Scientist: A tryptophan stands out on the helical face of our target, the flagellar secretion chaperone FliS from Vibrionales. Facing it is a 74-residue minibinder.

The target sequence is: MLLGKQQQANYANVQVAANASVSSSFELICMLHERLIQELESVKYAIEHKDLELKSKASQKSIDILVGLDASLDLSTGEALIQNIHALYEHGIATVFEASKEMNTELIDKLIEVMTDLKEGWEGAMEWLDEAQS

The starting binder is: KEDLKKQLAEAEKMRKEAKAKAEKSAAELKAVRAAGPSPANKAEEEKTITSLMLNALIYFLYEKRIKVLTALIN

How do they fit together?

Colleague: That tryptophan is the target's W128. The binder's second helix supplies most of the interface, with some help from its first. However plausible they sound, all these structures and binding effects are computed, and none is measured. Each trial is compared with the parent sequence, meaning the best design so far.

Scientist: The binder's Y59, in the second helix, rests against W128. Assess whether Y59R damages predicted binding.

Colleague: It does; predicted binding suffers badly. The variant has no reliable placement on FliS, so its contacts are unknown. Arginine probably makes a poor substitute for an aromatic ring beside the tryptophan.

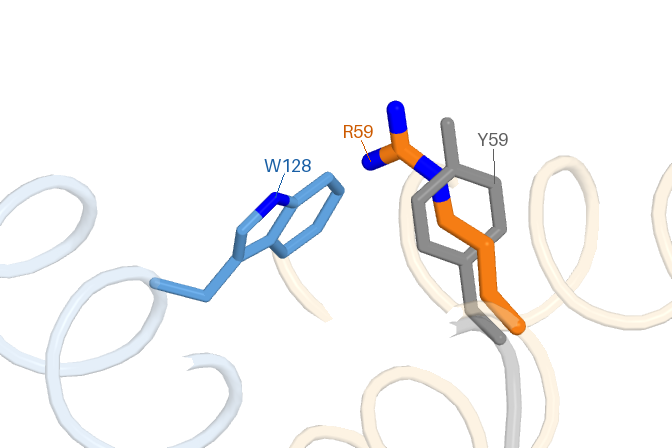
Y59R beside target W128, with the old side chain gray, the new one orange and the target's residues blue. The close-ups each come from a single predicted structure, whose polar contacts are dashed; some don't hold up in repeat predictions, and the text doesn't count them.

Scientist: Earlier in that helix, E46 touches the target's V22. Will E46L let the modelled binder engage more strongly?

Colleague: No, far less strongly, with no dependable bound structure predicted. Leucine might seem a natural partner for valine, so the contact doesn't explain this. The position may prefer a polar or acidic group.

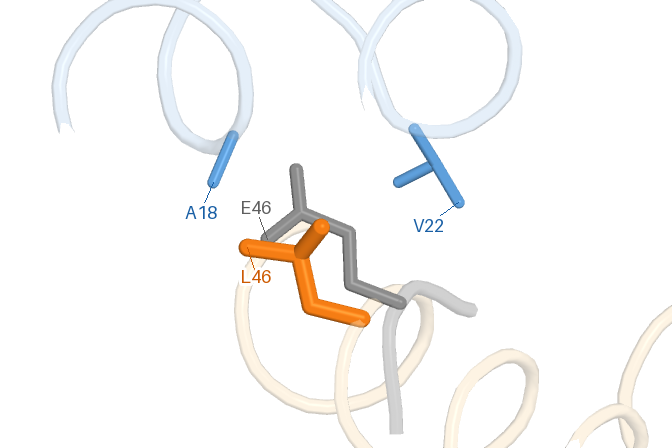
E46L with target A18 and V22.

Scientist: Binder I49 meets target V22, F26 and L129, binder L52 meets W128 and L129, and binder K64 forms salt bridges with D117 and E120. Is the I49Y/L52W/K64S variant expected to bind worse?

Colleague: Yes, far worse, and its predicted position is uncertain. Bigger rings may crowd the interface while serine gives up the charge pairing, but this trial can't separate those effects.

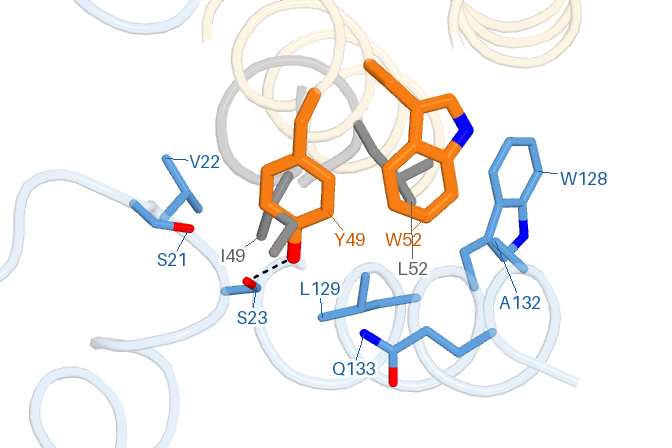
I49Y and L52W among target residues including V22, W128 and L129.

Scientist: Tell me whether K64T alone, replacing that partner of the target's D117 and E120, affects binding.

Colleague: It seems to: predicted binding weakens sharply, and no clear complex emerges. Threonine is short and uncharged, so the likely cost is losing lysine's reach to those carboxylates.

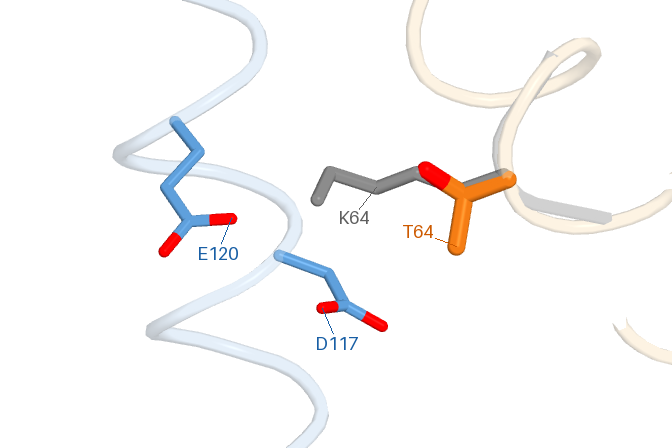
K64T laid onto the parent's pose, beside target D117 and E120.

Scientist: Could L52K, changing only the leucine against target W128 and L129, give the binder a tighter hold?

Colleague: No, a much looser hold is predicted, without a trustworthy arrangement. Lysine presumably brings a charge into a nonpolar contact, where shedding its surrounding water is costly.

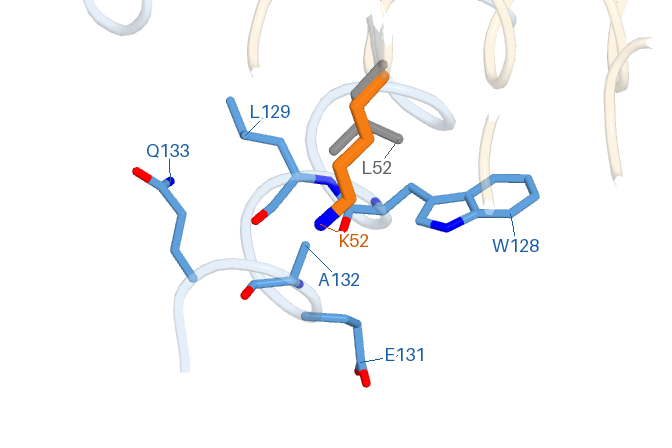
L52K laid onto the parent's pose, near target W128, L129 and A132.

Scientist: Midway along the second helix, L57 lies against target L118, G121 and W122. Assess whether L57Y damages binding.

Colleague: It does; computed binding suffers, and the variant's placement is unresolved. The target's glycine leaves a hollow that seems to suit leucine, while tyrosine's long, rigid ring and hydroxyl may fit it poorly.

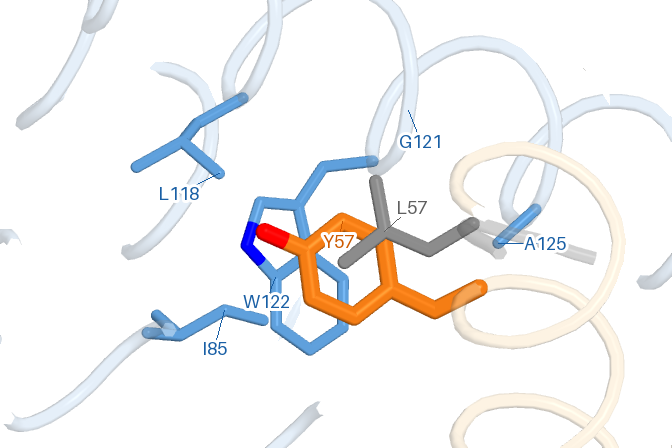
L57Y with target I85, L118, G121, W122 and A125.

Scientist: A turn further along, binder L61 also touches target L118. Will L61E let the binder engage more strongly?

Colleague: No, much less strongly in the prediction, which settles on no convincing complex. A carboxylate would cover the target's leucine poorly, and the nearby D117 of FliS might repel it.

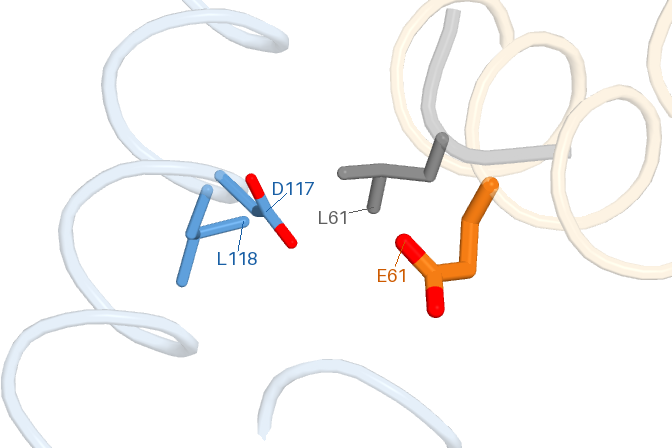
L61E beside target D117 and L118.

Scientist: In the first helix, L29 just grazes target L129, A132 and Q133. Binder Y59 and F60 both contact W128, and F60 also covers target G124 and A125. Is L29V/Y59A/F60A going to bind worse?

Colleague: Yes, it is predicted to be far worse, with no well-defined docking. Stripping both rings from around W128 is the likeliest cause, though no single mutation can be blamed.

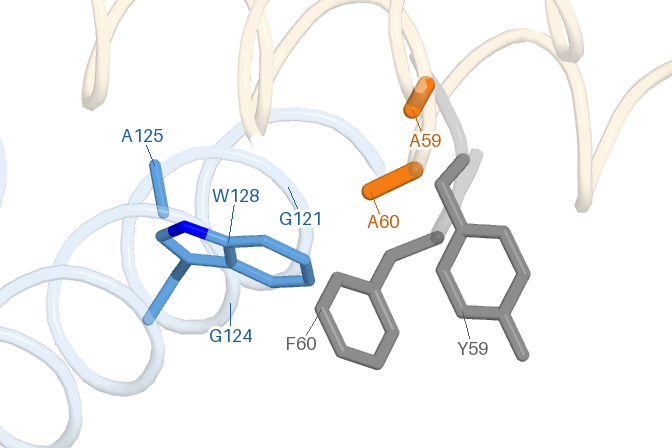
Y59A and F60A facing target G121, G124, A125 and W128.

Scientist: The first helix's A22 touches W128 too. Binder E46 still meets target V22, and L57 meets L118, G121 and W122. Tell me whether A22I/E46L/L57T affects binding.

Colleague: It seems to: modelled binding weakens greatly, leaving the new contacts uncertain. E46L is already harmful alone and could account for this, so we learn little about the other mutations.

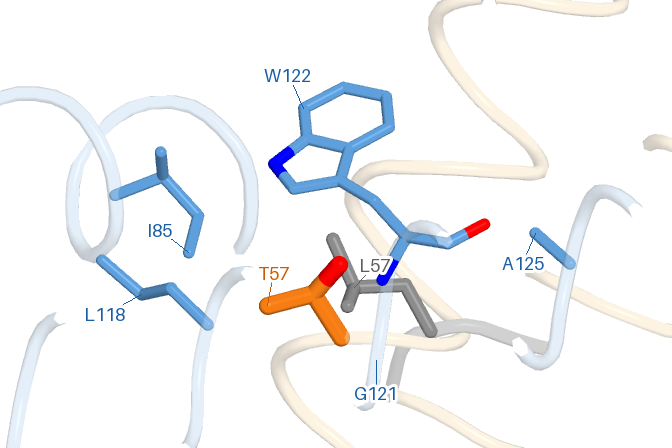
L57T with target I85, L118, G121, W122 and A125.

Scientist: Could A22Y by itself, enlarging that alanine next to target W128, tighten the hold?

Colleague: No, the expected hold is far looser, and the binder can't be placed with confidence. I suspect there is only room for something small, since other binder side chains already surround the tryptophan.

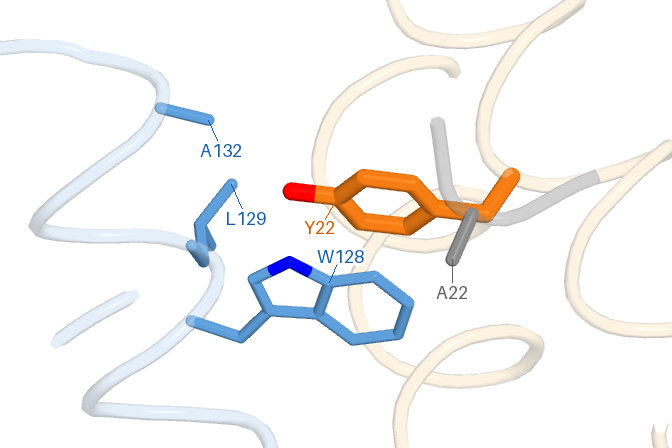
A22Y near target W128, L129 and A132.

Scientist: Back in the second helix, I58 touches the target's L81. Assess whether I58Q damages binding.

Colleague: It doesn't; predicted binding improves greatly, and this becomes the parent sequence. Q58 still touches L81, while binder R33 loses its hydrogen bond to target Q133 and binder K64 loses its packing against E120. Those contacts don't explain the gain. Perhaps the position is partly exposed, so glutamine can lean on L81 while keeping its amide in water.

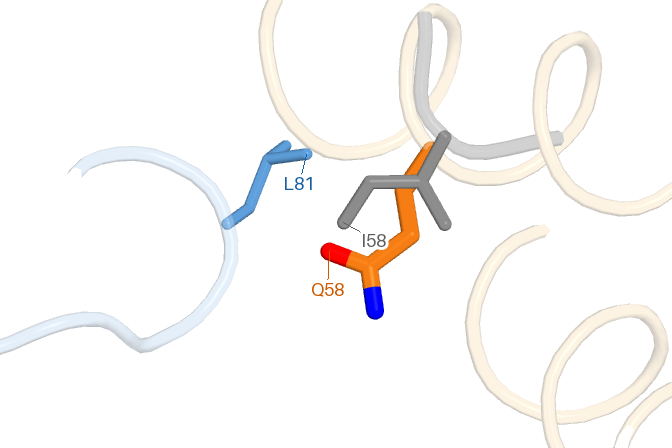
I58Q beside target L81.

Scientist: In this parent sequence, binder L29 contacts target A132, R33 contacts Q133, and L57 contacts G121 and W122. Will L29F/R33M/L57E strengthen engagement?

Colleague: No, computed engagement is far weaker, with no credible bound position. Burying a charge in the hollow that L57 fills is a plausible cause, although the first-helix mutations may contribute.

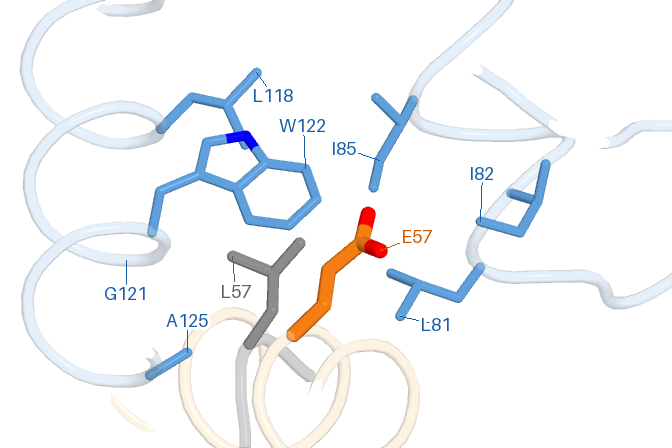
L57E laid onto the parent's pose, among target residues including L118, G121 and W122.

Scientist: V68, toward the end of the second helix, has no steady contact with FliS. Is the V68K variant going to bind worse?

Colleague: No, it is predicted to bind better, so V68K joins I58Q in the parent sequence. K68 forms salt bridges with target E113 and D117, and binder K64 settles against E120 again. The long, positive side chain apparently reaches an acidic patch that valine cannot use.

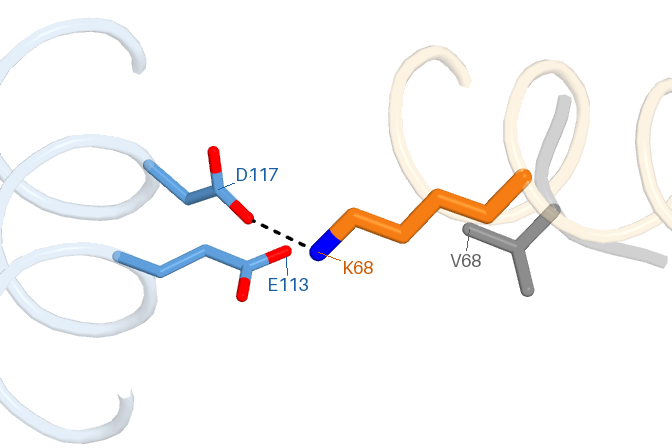
V68K with target E113 and D117.

Scientist: Binder L57 now touches target L81, L118, G121 and W122. Q58 meets L81, and F60 covers G124, A125 and W128. Tell me whether L57E/Q58L/F60L affects binding.

Colleague: It seems to: predicted binding falls steeply, and the geometry is unreliable. Both trials containing L57E fare badly, but neither isolates it. Here position 58 also turns nonpolar again and position 60 loses its ring, and either could hurt.

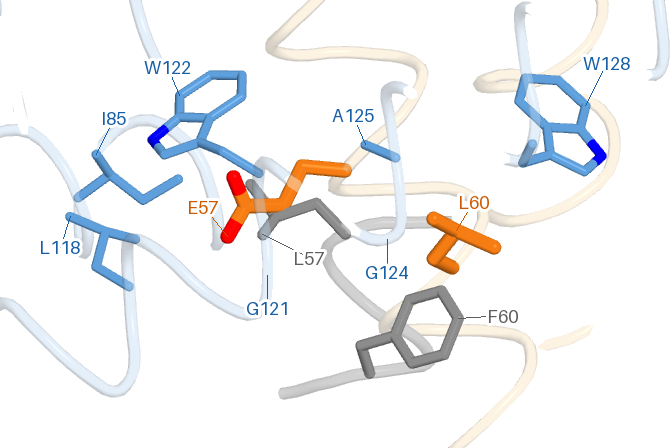
L57E and F60L facing target residues including G121, W122, A125 and W128.

Scientist: Binder E12, in the first helix, makes no lasting target contact. L52 lies against W128 and L129, and K68 pairs with E113 and D117. Could E12K/L52F/K68R give a tighter hold?

Colleague: No, the modelled hold stays similar, and the parent sequence stands. K12 finds no steady partner, F52 keeps leucine's partners, and R68 keeps the salt bridges. Binder K30 loses contact with target A132, as does I49 with L129. The interface swaps seem to preserve the chemistry that matters.

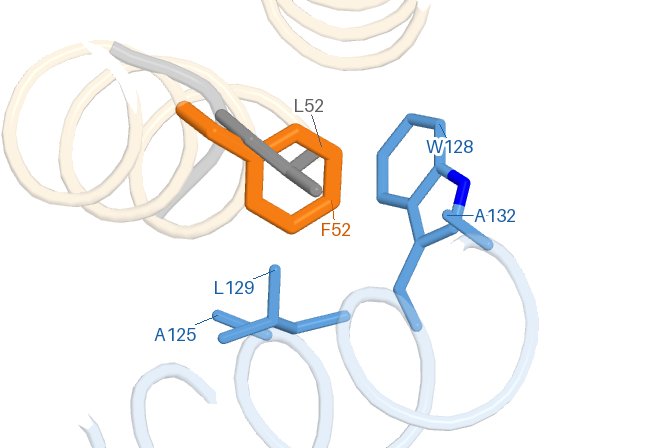
L52F with target A125, W128, L129 and A132.

Scientist: E44 and E63, in the second helix, also lack steady target contacts. Assess whether E44K/L52F/E63Q, again replacing the leucine beside W128 and L129, damages binding.

Colleague: It doesn't; predicted binding is stable, though the mutations aren't kept. K44 and Q63 remain unengaged, F52 touches W128 and L129, and the same K30 and I49 contacts disappear. That repetition suggests phenylalanine fits by nudging its neighbours.

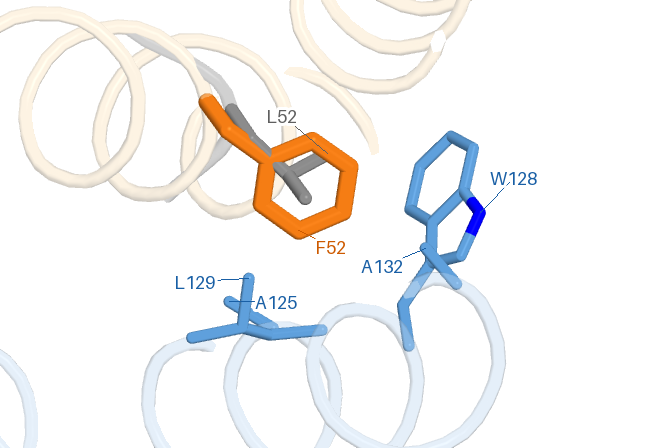
L52F beside target W128 and L129, with A125 and A132 also drawn.

Scientist: In the same helix, T50 only brushes target V22 and F26, and S51 has no regular partner. With L52 again changing beside W128 and L129, will T50E/S51E/L52F engage more strongly?

Colleague: No, about as strongly in the prediction, so the parent sequence stays. E50 contacts target M1, L2 and F26 and hydrogen-bonds to the L2 backbone. Binder L54 also reaches L2, and E51 skims it, while those K30 and I49 contacts go again. The target's N-terminus may be too mobile for contacts there to add much.

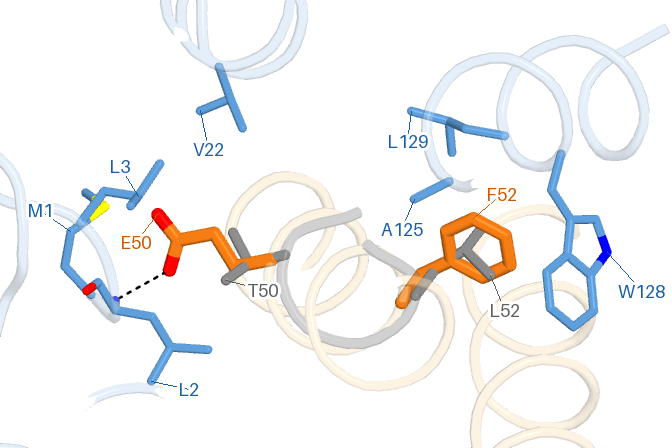
T50E and L52F with target residues including M1, L2, V22, W128 and L129.

Scientist: Binder R33 rests against target Q133, E46 touches V22, and T50 hardly reaches V22 and F26. Could R33L/E46D/T50I give a tighter hold?

Colleague: Yes, a tighter hold is predicted, and these mutations carry forward. L33 still meets Q133, D46 keeps both the negative charge and the V22 contact, and I50 now sits against V22 and F26. Fuller coverage of that nonpolar patch is a reasonable explanation, but the credit belongs to the set.

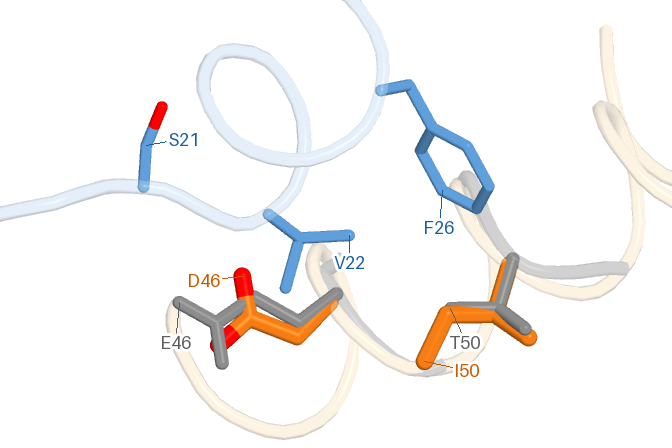
T50I and E46D with target S21, V22 and F26.

Scientist: Which design comes out best overall?

Colleague: The one carrying R33L/E46D/T50I/I58Q/V68K. It is predicted to bind far better than the start, with a confidently modelled interface.

Its sequence is: KEDLKKQLAEAEKMRKEAKAKAEKSAAELKAVLAAGPSPANKAEEDKTIISLMLNALQYFLYEKRIKKLTALIN

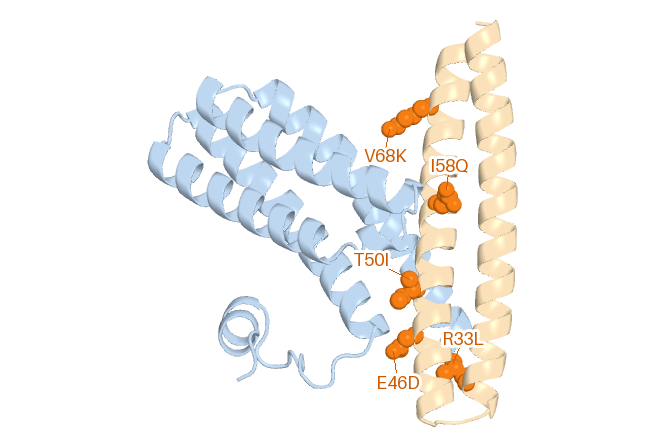
The whole final complex, with the target pale blue, the binder pale orange and side chains that differ from the start as orange spheres.

Scientist: So what does FliS want from a binder?

Colleague: The predictions favor a nonpolar collar around the target's W128: small A22, aromatic Y59 and F60, and leucine or phenylalanine at binder position 52. They also favor leucines at 57 and 61, against the target's L118, G121 and W122 surface. Binder I49 and I50 cover target V22 and F26, though they and F60 are tested only in combinations. Binder M53, L54 and A56 complete the modelled core but are never varied.

Around that core, the predictions favor glutamine at 58, an acidic residue at 46, and long positive side chains at 64 and 68. In the best design, K64 pairs with target D117 and E120, and K68 with D117. They argue against charges in the nonpolar core, tyrosine's bulk at 22 or 57, leucine at 46, and a short neutral residue at 64.